Design review of a minibinder against a halobacterial transcription regulator

The target is a transcription regulator from Halobacteria, or possibly one domain of it. Its binding site spans helices, strands and loops, and mixes basic side chains with exposed aromatic and aliphatic ones.

Target sequence: MTTQPTDADTEEKTDAEQKNSDLCNVVGAVEEIGTEWKLITLHNLRDGEKRFNELKRATGASSYTLSRVLDDLEAEGFVDNRKELESPVASYYTLTEKGAGLCPVFEALDDWGANWLE

Starting minibinder, 93 residues: SLEQNNVVKEAVKAYKKMSEKSLKKLYDILEELDEDLAETFISVVKHVDDHPVSKNEIKDLKQLARKLKKVEVKDPAIKKFKKIFSQLILIPN

Structure prediction before any mutation:
Amino acid sequence: MTTQPTDADTEEKTDAEQKNSDLCNVVGAVEEIGTEWKLITLHNLRDGEKRFNELKRATGASSYTLSRVLDDLEAEGFVDNRKELESPVASYYTLTEKGAGLCPVFEALDDWGANWLE
Amino acid sequence: SLEQNNVVKEAVKAYKKMSEKSLKKLYDILEELDEDLAETFISVVKHVDDHPVSKNEIKDLKQLARKLKKVEVKDPAIKKFKKIFSQLILIPN
């Protein structure tokens, strides 16, 4: 597939993003989830619901970083947030159907890493 | 109450105007004071524009405000937030 002249790439943000996505869905996935903290957070939710402070401890992220990451993942449709009504109030996070769709990917990466990485 | 909810909204407005550096400092302060109450504040920030804070949330935020009131802060944005947030203590249930 030949790419068009660079003026299309520089004029429209959606056009450039669309052409990269047409290259492969892997590139699109990396653009959505390919930051360290997003991957770490999503991976830590694969085995079930966690409250905010549980995720913070599991990921090693600061509260500031984790709050921003969760906002992004929620806006992108990867996680849901629910509140517990007890005092103190707690927020719980779980993978959506979209987020859960990544679980086979994480399992494959875990398996690959176990066989090929030290 | 509606009065309590308005104070929380004003405190969140001040929070949203903070620089990234100030926000990181505020989060560190709140976590050191009480990890569970800090979690409540983080949750309220995400939802206050969509629905009123619950009585249990107000109870937790008042406790956090009392703890924060005792902390000396240098950052002007955090001082402003603290002043607004501390008003919650004065409003009866």
């Amino acid at each position: 597939m030949t790419t068009q002249p660079t003026d299309a790439d520089t004029e429209e943000k959606t056009d450039a993003e669309q052409k990269n996505s047409d290259l492969c869905n892997v590139v699109g996935a990396v653009e959505e989830i390919g930051t360290e903290w997003k991957l770490i957070t999503l991976h830590n939710l694969r085995d079930g619901e966690k409250r905010f402070n549980e995720l913070k401890r599991a990921t090693g992220a600061s509260s500031y970083t984790l709050s921003r990451v969760l906002d992004d993942l929620e806006a992108e449709g990867f996680v849901d947030n629910r509140k517990e009504l007890e005092s103190p109030v707690a927020s719980y996070y779980t993978l959506t159907e979209k987020g859960a769709g990544l679980c086979p990917v994480f399992e494959a990466l875990d398996d690959w890493g176990a066989n090929w990485l030290e | 109450s509606l009065e309590q909810n308005n104070v929380v909204k004003e405190a969140v407005k001040a929070y949203k105007k903070m620089s990234e550096k100030s926000l990181k400092k505020l989060y560190d302060i709140l976590e050191e004071l009480d990890e569970d109450l800090a979690e409540t504040f983080i949750s309220v920030v995400k939802h206050v524009d969509d629905h009123p804070v619950s009585k249990n949330e107000i109870k937790d935020l008042k406790q956090l405000a009392r703890k924060l009131k005792k902390v000396e802060v240098k950052d002007p944005a955090i001082k402003k937030f603290k002043k607004i947030f501390s008003q919650l203590i004065l409003i009866p249930n």

In the starting design, binder helix 2 lies against target Ser63 and Tyr64. Helix 3 runs from target Arg51, Phe52 and Asn53 across to the strands, and helix 4 meets the target loop from Leu85 to Val89. All structures and binding effects described here, however plausible, are computed predictions rather than measurements. Each mutant is made from the running best and compared with it.

1. With p.His51Glu, the predicted effect is strongly positive. His51, in a binder loop, only grazes target Lys83, whereas glutamate forms a salt bridge with it. Pairing a full negative charge with the lysine probably explains the gain, although contacts also shift along binder helix 3. This mutant becomes the running best.

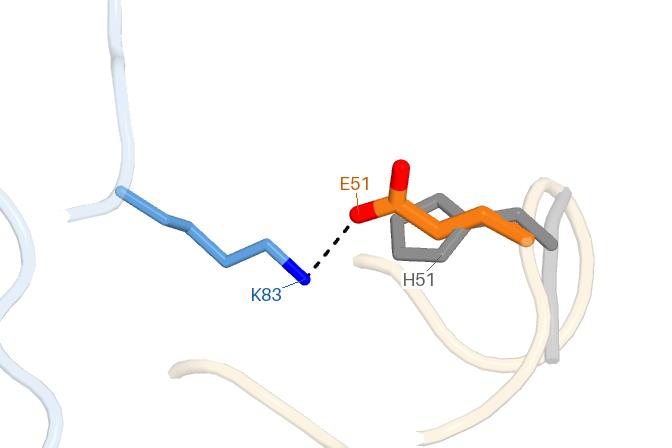
Binder p.His51Glu beside target Lys83, with the old side chain in gray, the new one in orange and the target in blue. Each close-up shows one of several predicted models, with close polar atoms joined by dashes; the discussion ignores those that don't recur across predictions.

2. The p.Ser43Asn mutant ranks far lower. Ser43 on helix 3 lightly touches target Lys83 and Ser91, and asparagine gains a hydrogen bond to Ser91. However, binder Lys46 loses its contacts with target Glu74 and Asn81, and binder His47 switches its hydrogen bond from target Asn81 to Lys83. The larger side chain may unsettle this neighboring network.

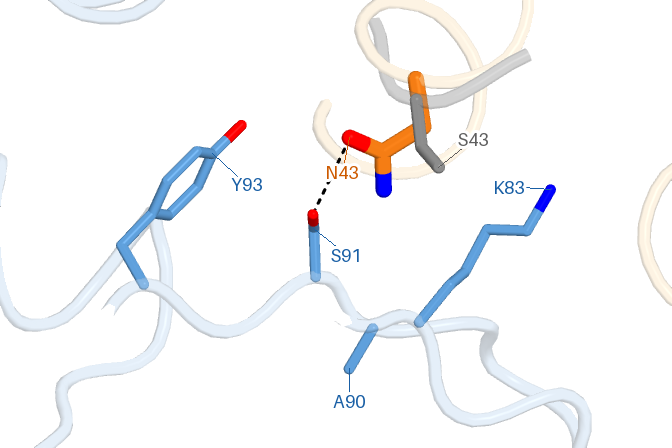
Binder p.Ser43Asn with target Lys83, Ala90, Ser91 and Tyr93.

3. The combination p.Leu23Phe + p.Tyr27Arg + p.His47Trp is predicted to be strongly deleterious. In the running best, Leu23 and Tyr27 of helix 2 rest against target Tyr64, while His47 of helix 3 hydrogen-bonds to target Asn81. The mutant cannot be placed reliably on the target, so its contacts are unknown and no single mutation can be blamed.

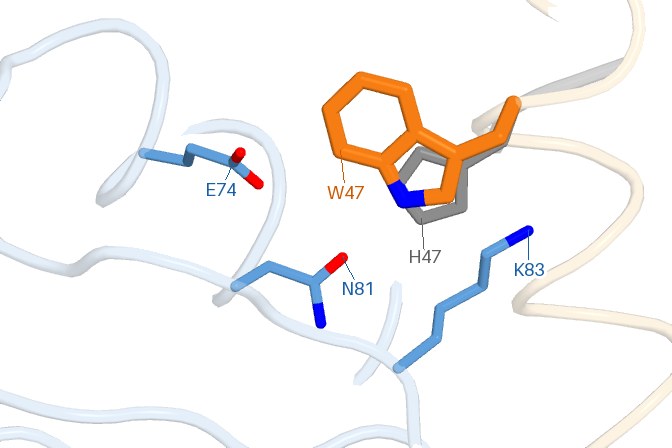
Binder p.His47Trp, laid onto the earlier design's pose, with target Glu74, Asn81 and Lys83.

4. For p.Glu20Ile + p.Leu23Trp + p.Asp36Thr, the predicted effect is strongly negative. Two helix 2 residues that lie on target Tyr64 are replaced, along with a helix 3 aspartate that pairs with target Arg51 and hydrogen-bonds to Asn53. Removing acids opposite a basic surface may contribute, but there is no dependable model of the complex to confirm this.

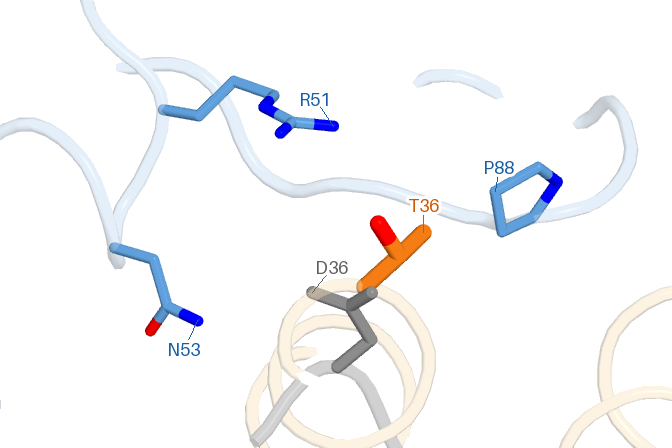
Binder p.Asp36Thr near target Arg51, Asn53 and Pro88.

5. On its own, p.Glu20Leu ranks far lower. Glu20 on helix 2 leans against target Tyr64, and with leucine the binder's placement becomes uncertain. Hydrophobic bulk apparently cannot stand in for the acidic side chain, even next to an aromatic ring.

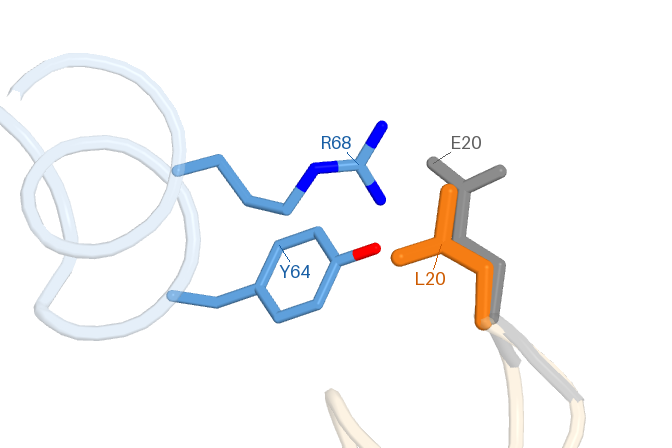
Binder p.Glu20Leu, superimposed on the earlier design's pose, with target Tyr64 and Arg68.

6. The mutation p.Glu20Ala is predicted to be deleterious. Alanine hardly reaches target Tyr64, and binder Glu57 also loses its packing against target Leu85. Trimming position 20 to a methyl group removes both charge and contact surface, and either could account for the drop.

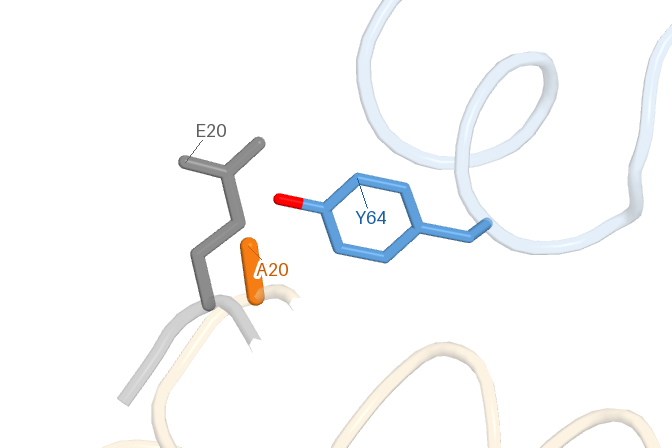
Binder p.Glu20Ala beside target Tyr64.

7. The p.Glu20Asp mutant ranks far higher. Where glutamate rests on target Tyr64, aspartate forms a salt bridge with target Arg68. The charge is unchanged, so the likely advantage is geometric: a chain shorter by one methylene seems to present the carboxylate better to the arginine. Asp20 joins Glu51 in the running best.

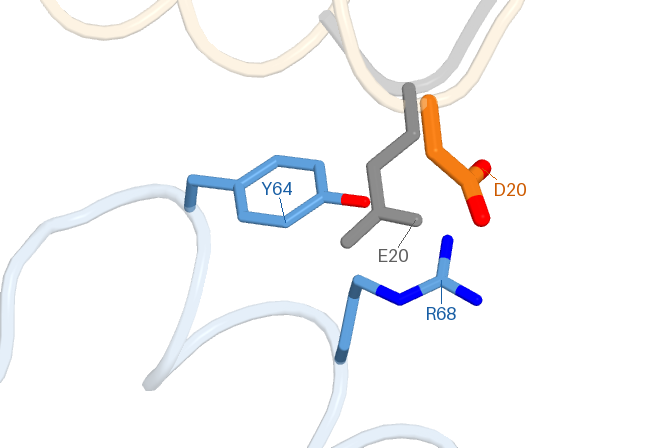
Binder p.Glu20Asp with target Tyr64 and Arg68.

8. The predicted effect of p.Glu39Trp is strongly negative. Glu39 on helix 3 fits against target Arg51, Phe52 and Asn53, forming a salt bridge with Arg51 and hydrogen bonds to Asn53 and the Ser91 backbone. No trustworthy arrangement emerges with tryptophan, whose large neutral ring probably cannot satisfy these polar partners.

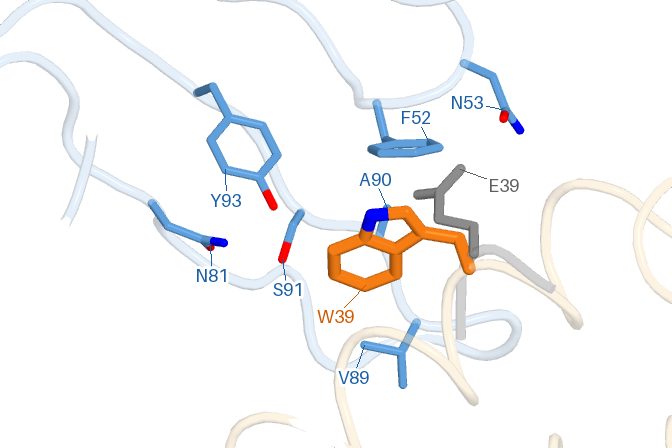
Binder p.Glu39Trp among target residues including Phe52, Asn53, Ser91 and Tyr93.

9. Together, p.Asp20Glu + p.Tyr27Phe + p.Asn56Lys rank far lower. Binder position 20 gives up the salt bridge with target Arg68 and returns to packing against Tyr64. Binder Phe27 preserves the tyrosine's contacts, and Lys56 on helix 4 keeps the hydrogen bond to the backbone of target Leu85. Mutant 7 makes the reversion the main suspect, though the other mutations are not tested separately.

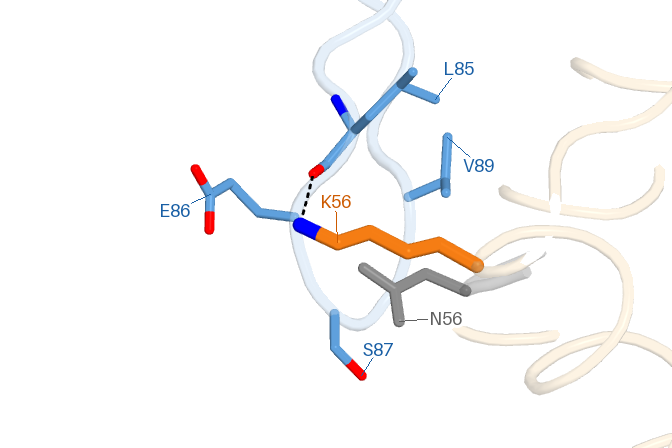
Binder p.Asn56Lys with target Leu85, Glu86, Ser87 and Val89.

10. The combination p.Leu23Gln + p.Glu31Asp + p.Ile84Thr is predicted to be beneficial. On helix 2, Gln23 lies against target Tyr64 as leucine does. Binder Asp31 retains the salt bridge to target Lys56 and the hydrogen bond to Ser63, with less packing on the lysine. Position 84 on helix 5 has no lasting target contact in either form. The contacts do not explain the gain, and all three mutations enter the running best together.

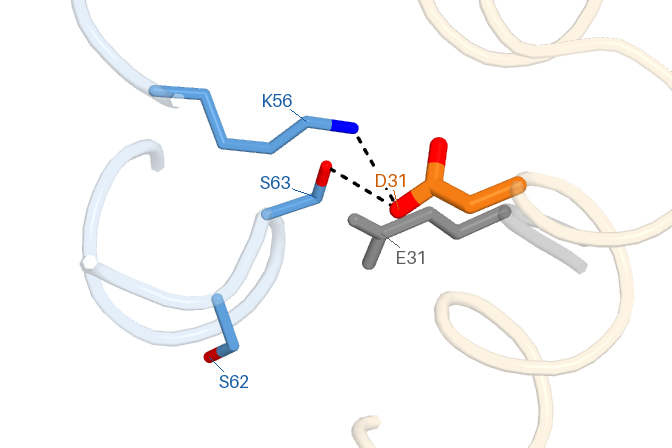
Binder p.Glu31Asp with target Lys56, Ser62 and Ser63.

11. With p.Tyr27Asn, the design ranks lower. Binder Tyr27 covers target Ser63 and Tyr64, while asparagine reaches only Tyr64. A broad aromatic ring probably fills this part of the interface better than a small amide.

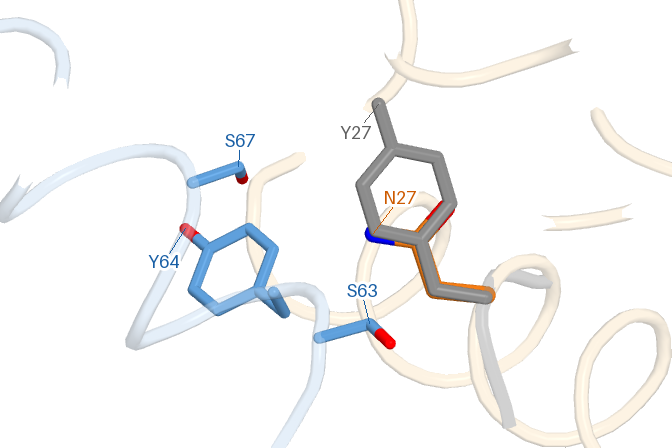
Binder p.Tyr27Asn opposite target Ser63, Tyr64 and Ser67.

12. The mutant p.Asp28Gln + p.Glu39Ser + p.Thr40Met has a strongly negative predicted effect. Binder Ser39 still touches target Phe52 but lacks the glutamate's polar links to Arg51, Asn53 and Ser91. Binder position 28 loses only a marginal contact with target Ser62, and binder Met40 sits on target Val89 as threonine does. Position 39 is the likeliest cause, although it is not isolated here.

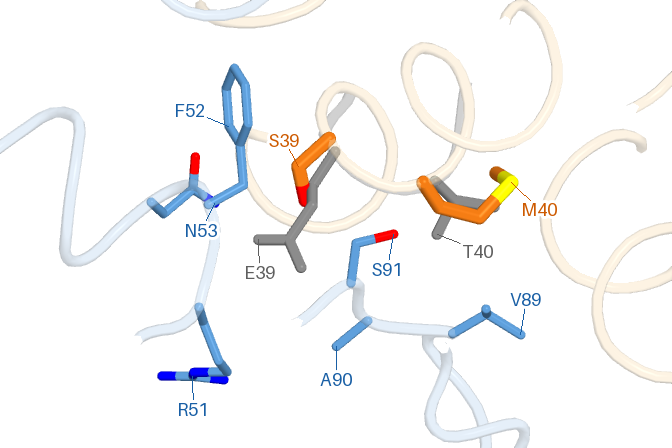
Binder p.Glu39Ser + p.Thr40Met with target residues including Arg51, Phe52, Asn53 and Val89.

13. The substitution p.Glu57Asp is predicted to be deleterious. This helix 4 residue keeps its salt bridge with target Lys83 but no longer rests on Leu85. Farther away, binder Glu35 and Asp36 lose their salt bridges to target Arg57 and Arg51, respectively. The extra length of glutamate may help seat the binder as a whole.

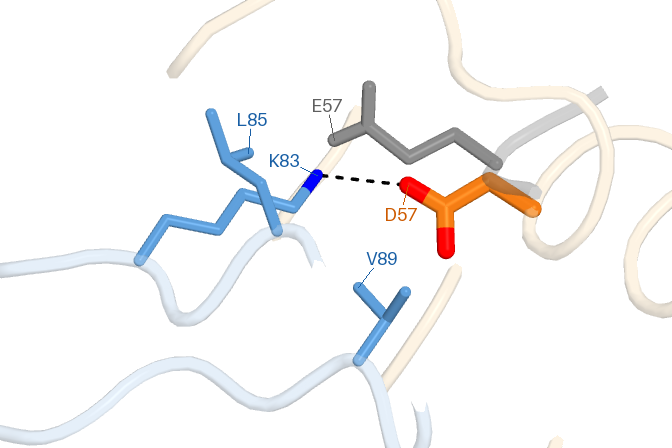
Binder p.Glu57Asp beside target Lys83, Leu85 and Val89.

14. The p.Glu39Tyr + p.His47Arg + p.Asp60Met mutant ranks far lower. Binder Tyr39 contacts target Phe52, Ala90 and Ser91 but leaves Arg51 and Asn53. Binder Arg47 lacks the histidine's hydrogen bond to target Asn81, and binder Glu51 no longer pairs with target Lys83. Met60 on helix 4 adds contact with target Pro88, but the new packing appears not to offset the polar losses.

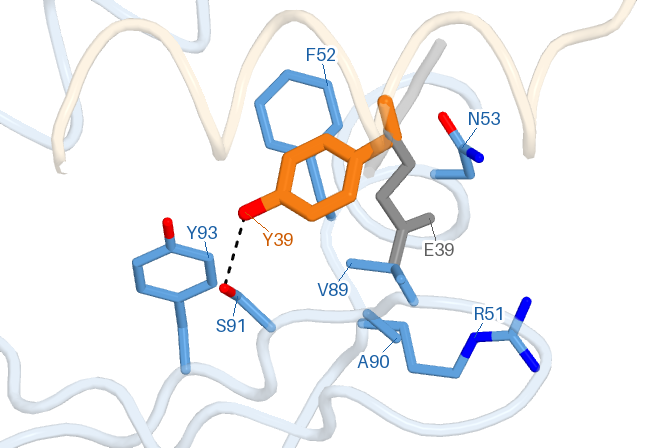
Binder p.Glu39Tyr among target residues including Arg51, Phe52, Ala90 and Ser91.

15. The mutation p.Lys24Glu is predicted to be roughly neutral and is not carried forward. Either side chain lies against target Tyr64 from helix 2. Tolerance of the charge reversal suggests that this contact relies on the aliphatic stem the two share.

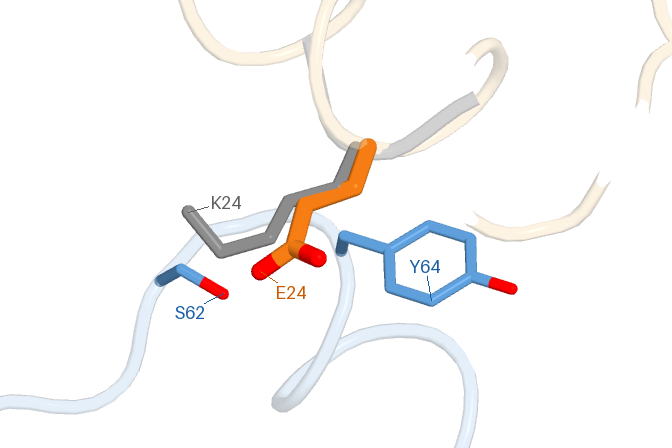
Binder p.Lys24Glu near target Ser62 and Tyr64.

16. For p.Tyr27Phe + p.Asp36Glu + p.Glu57Asp, the predicted effect is strongly negative. Binder Phe27 extends its packing to target Ser67, and binder Glu36 still pairs with target Arg51 but drops the hydrogen bond to Asn53. Binder Asp57 again loses target Leu85, and the bridge from binder Glu51 to target Lys83 disappears. Mutant 13 suggests that Asp57 explains part of the drop; the rest cannot be assigned.

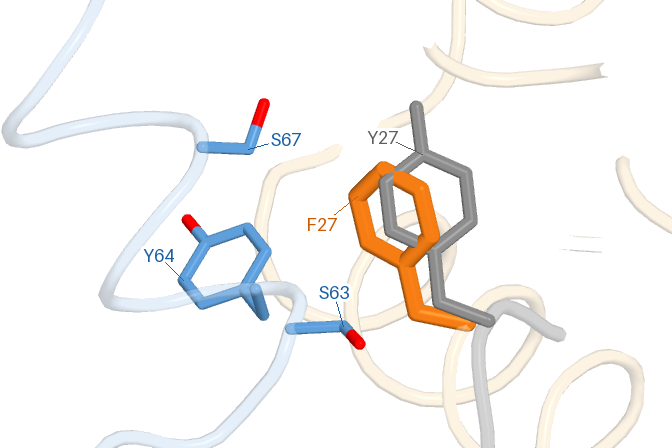
Binder p.Tyr27Phe opposite target Ser63, Tyr64 and Ser67.

17. Combining p.Tyr15Val + p.Tyr27Lys + p.Glu39Gln is predicted to be strongly deleterious. Tyr15 on helix 1 only brushes target Tyr64, so losing the binder's ring at 27 and charge at 39 seems more likely to matter. The modelled complex is too uncertain to show what the new side chains do.

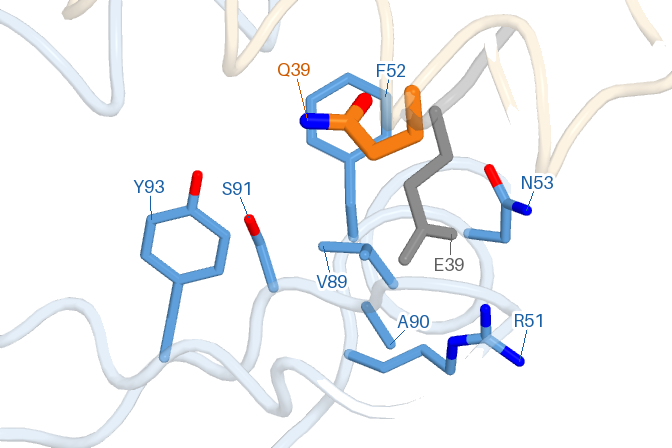
Binder p.Glu39Gln with target residues including Arg51, Phe52, Asn53 and Ser91.

18. The p.Asp60Asn mutant ranks about level with the running best, which stays unchanged. Contact between this helix 4 position and target Val89 becomes faint, and binder Ser54 loses its packing on target Leu85. Neither these contacts nor the charge at 60 appears decisive.

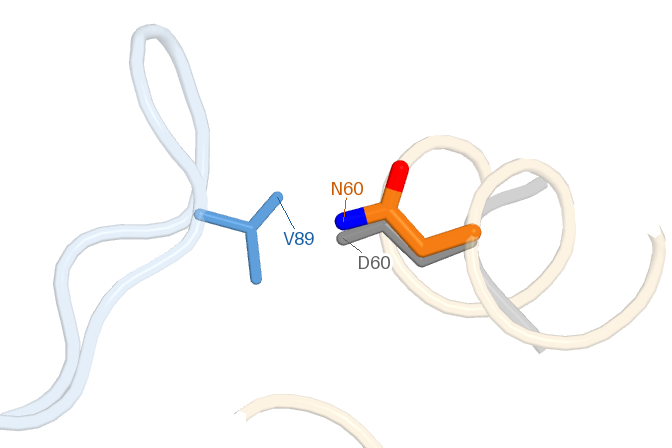
Binder p.Asp60Asn beside target Val89.

19. With p.Asp36His + p.Glu39Gln + p.Glu57Leu, the design ranks far lower. Binder His36 and Gln39 form no salt bridge with target Arg51, although Gln39 still hydrogen-bonds to target Asn53. Binder Leu57 trades the salt bridge with target Lys83 for packing against Val89. The combined loss of charge pairing is a plausible cause.

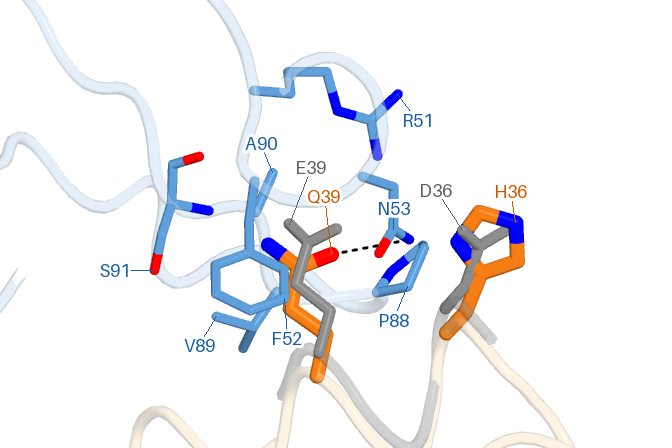
Binder p.Asp36His + p.Glu39Gln with target residues including Arg51, Asn53 and Pro88.

The best design overall is mutant 10, which ranks far higher than the start and carries p.Glu20Asp + p.Leu23Gln + p.Glu31Asp + p.His51Glu + p.Ile84Thr. Its interface is predicted with confidence.

Final sequence: SLEQNNVVKEAVKAYKKMSDKSQKKLYDILDELDEDLAETFISVVKHVDDEPVSKNEIKDLKQLARKLKKVEVKDPAIKKFKKTFSQLILIPN

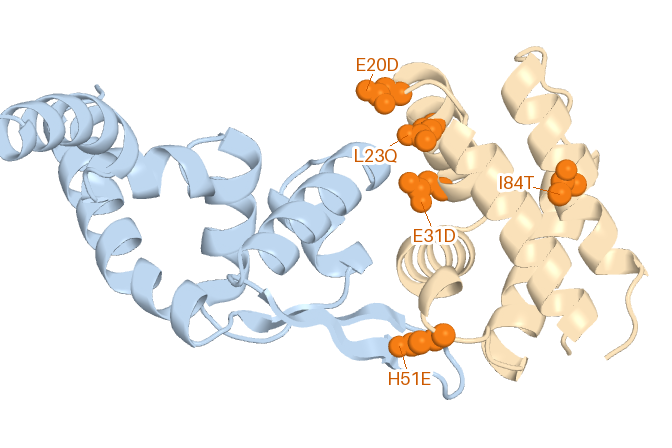
The whole final complex, with the target in pale blue, the binder in pale orange and the side chains that differ from the start as orange spheres.

For this target, the predictions favor a binder that meets the site's basic residues with acids of suitable length. The clearest cases are binder Asp20 against target Arg68, and binder Glu51 and Glu57 around target Lys83. Aspartate is preferred at 20 and glutamate at 57, so the two acids are not interchangeable. At the center, binder Asp36 and Glu39 engage target Arg51 and Asn53, while binder Asp31 and Glu35 pair with target Lys56. Every mutant that replaces Glu39 ranks far lower, although only tryptophan is tested alone.

Around these charges, the predictions favor a broad ring such as tyrosine at binder position 27, over target Ser63 and Tyr64. They also favor a small serine at binder position 43, with the neighboring Lys46 and His47 keeping their contacts to target Asn81. Binder position 24 tolerates a charge reversal, and position 60 tolerates an amide. The changes to avoid are nonpolar residues at 20, bulky or uncharged replacements at 39, asparagine at 27 or 43, and extra packing that comes at the cost of a salt bridge.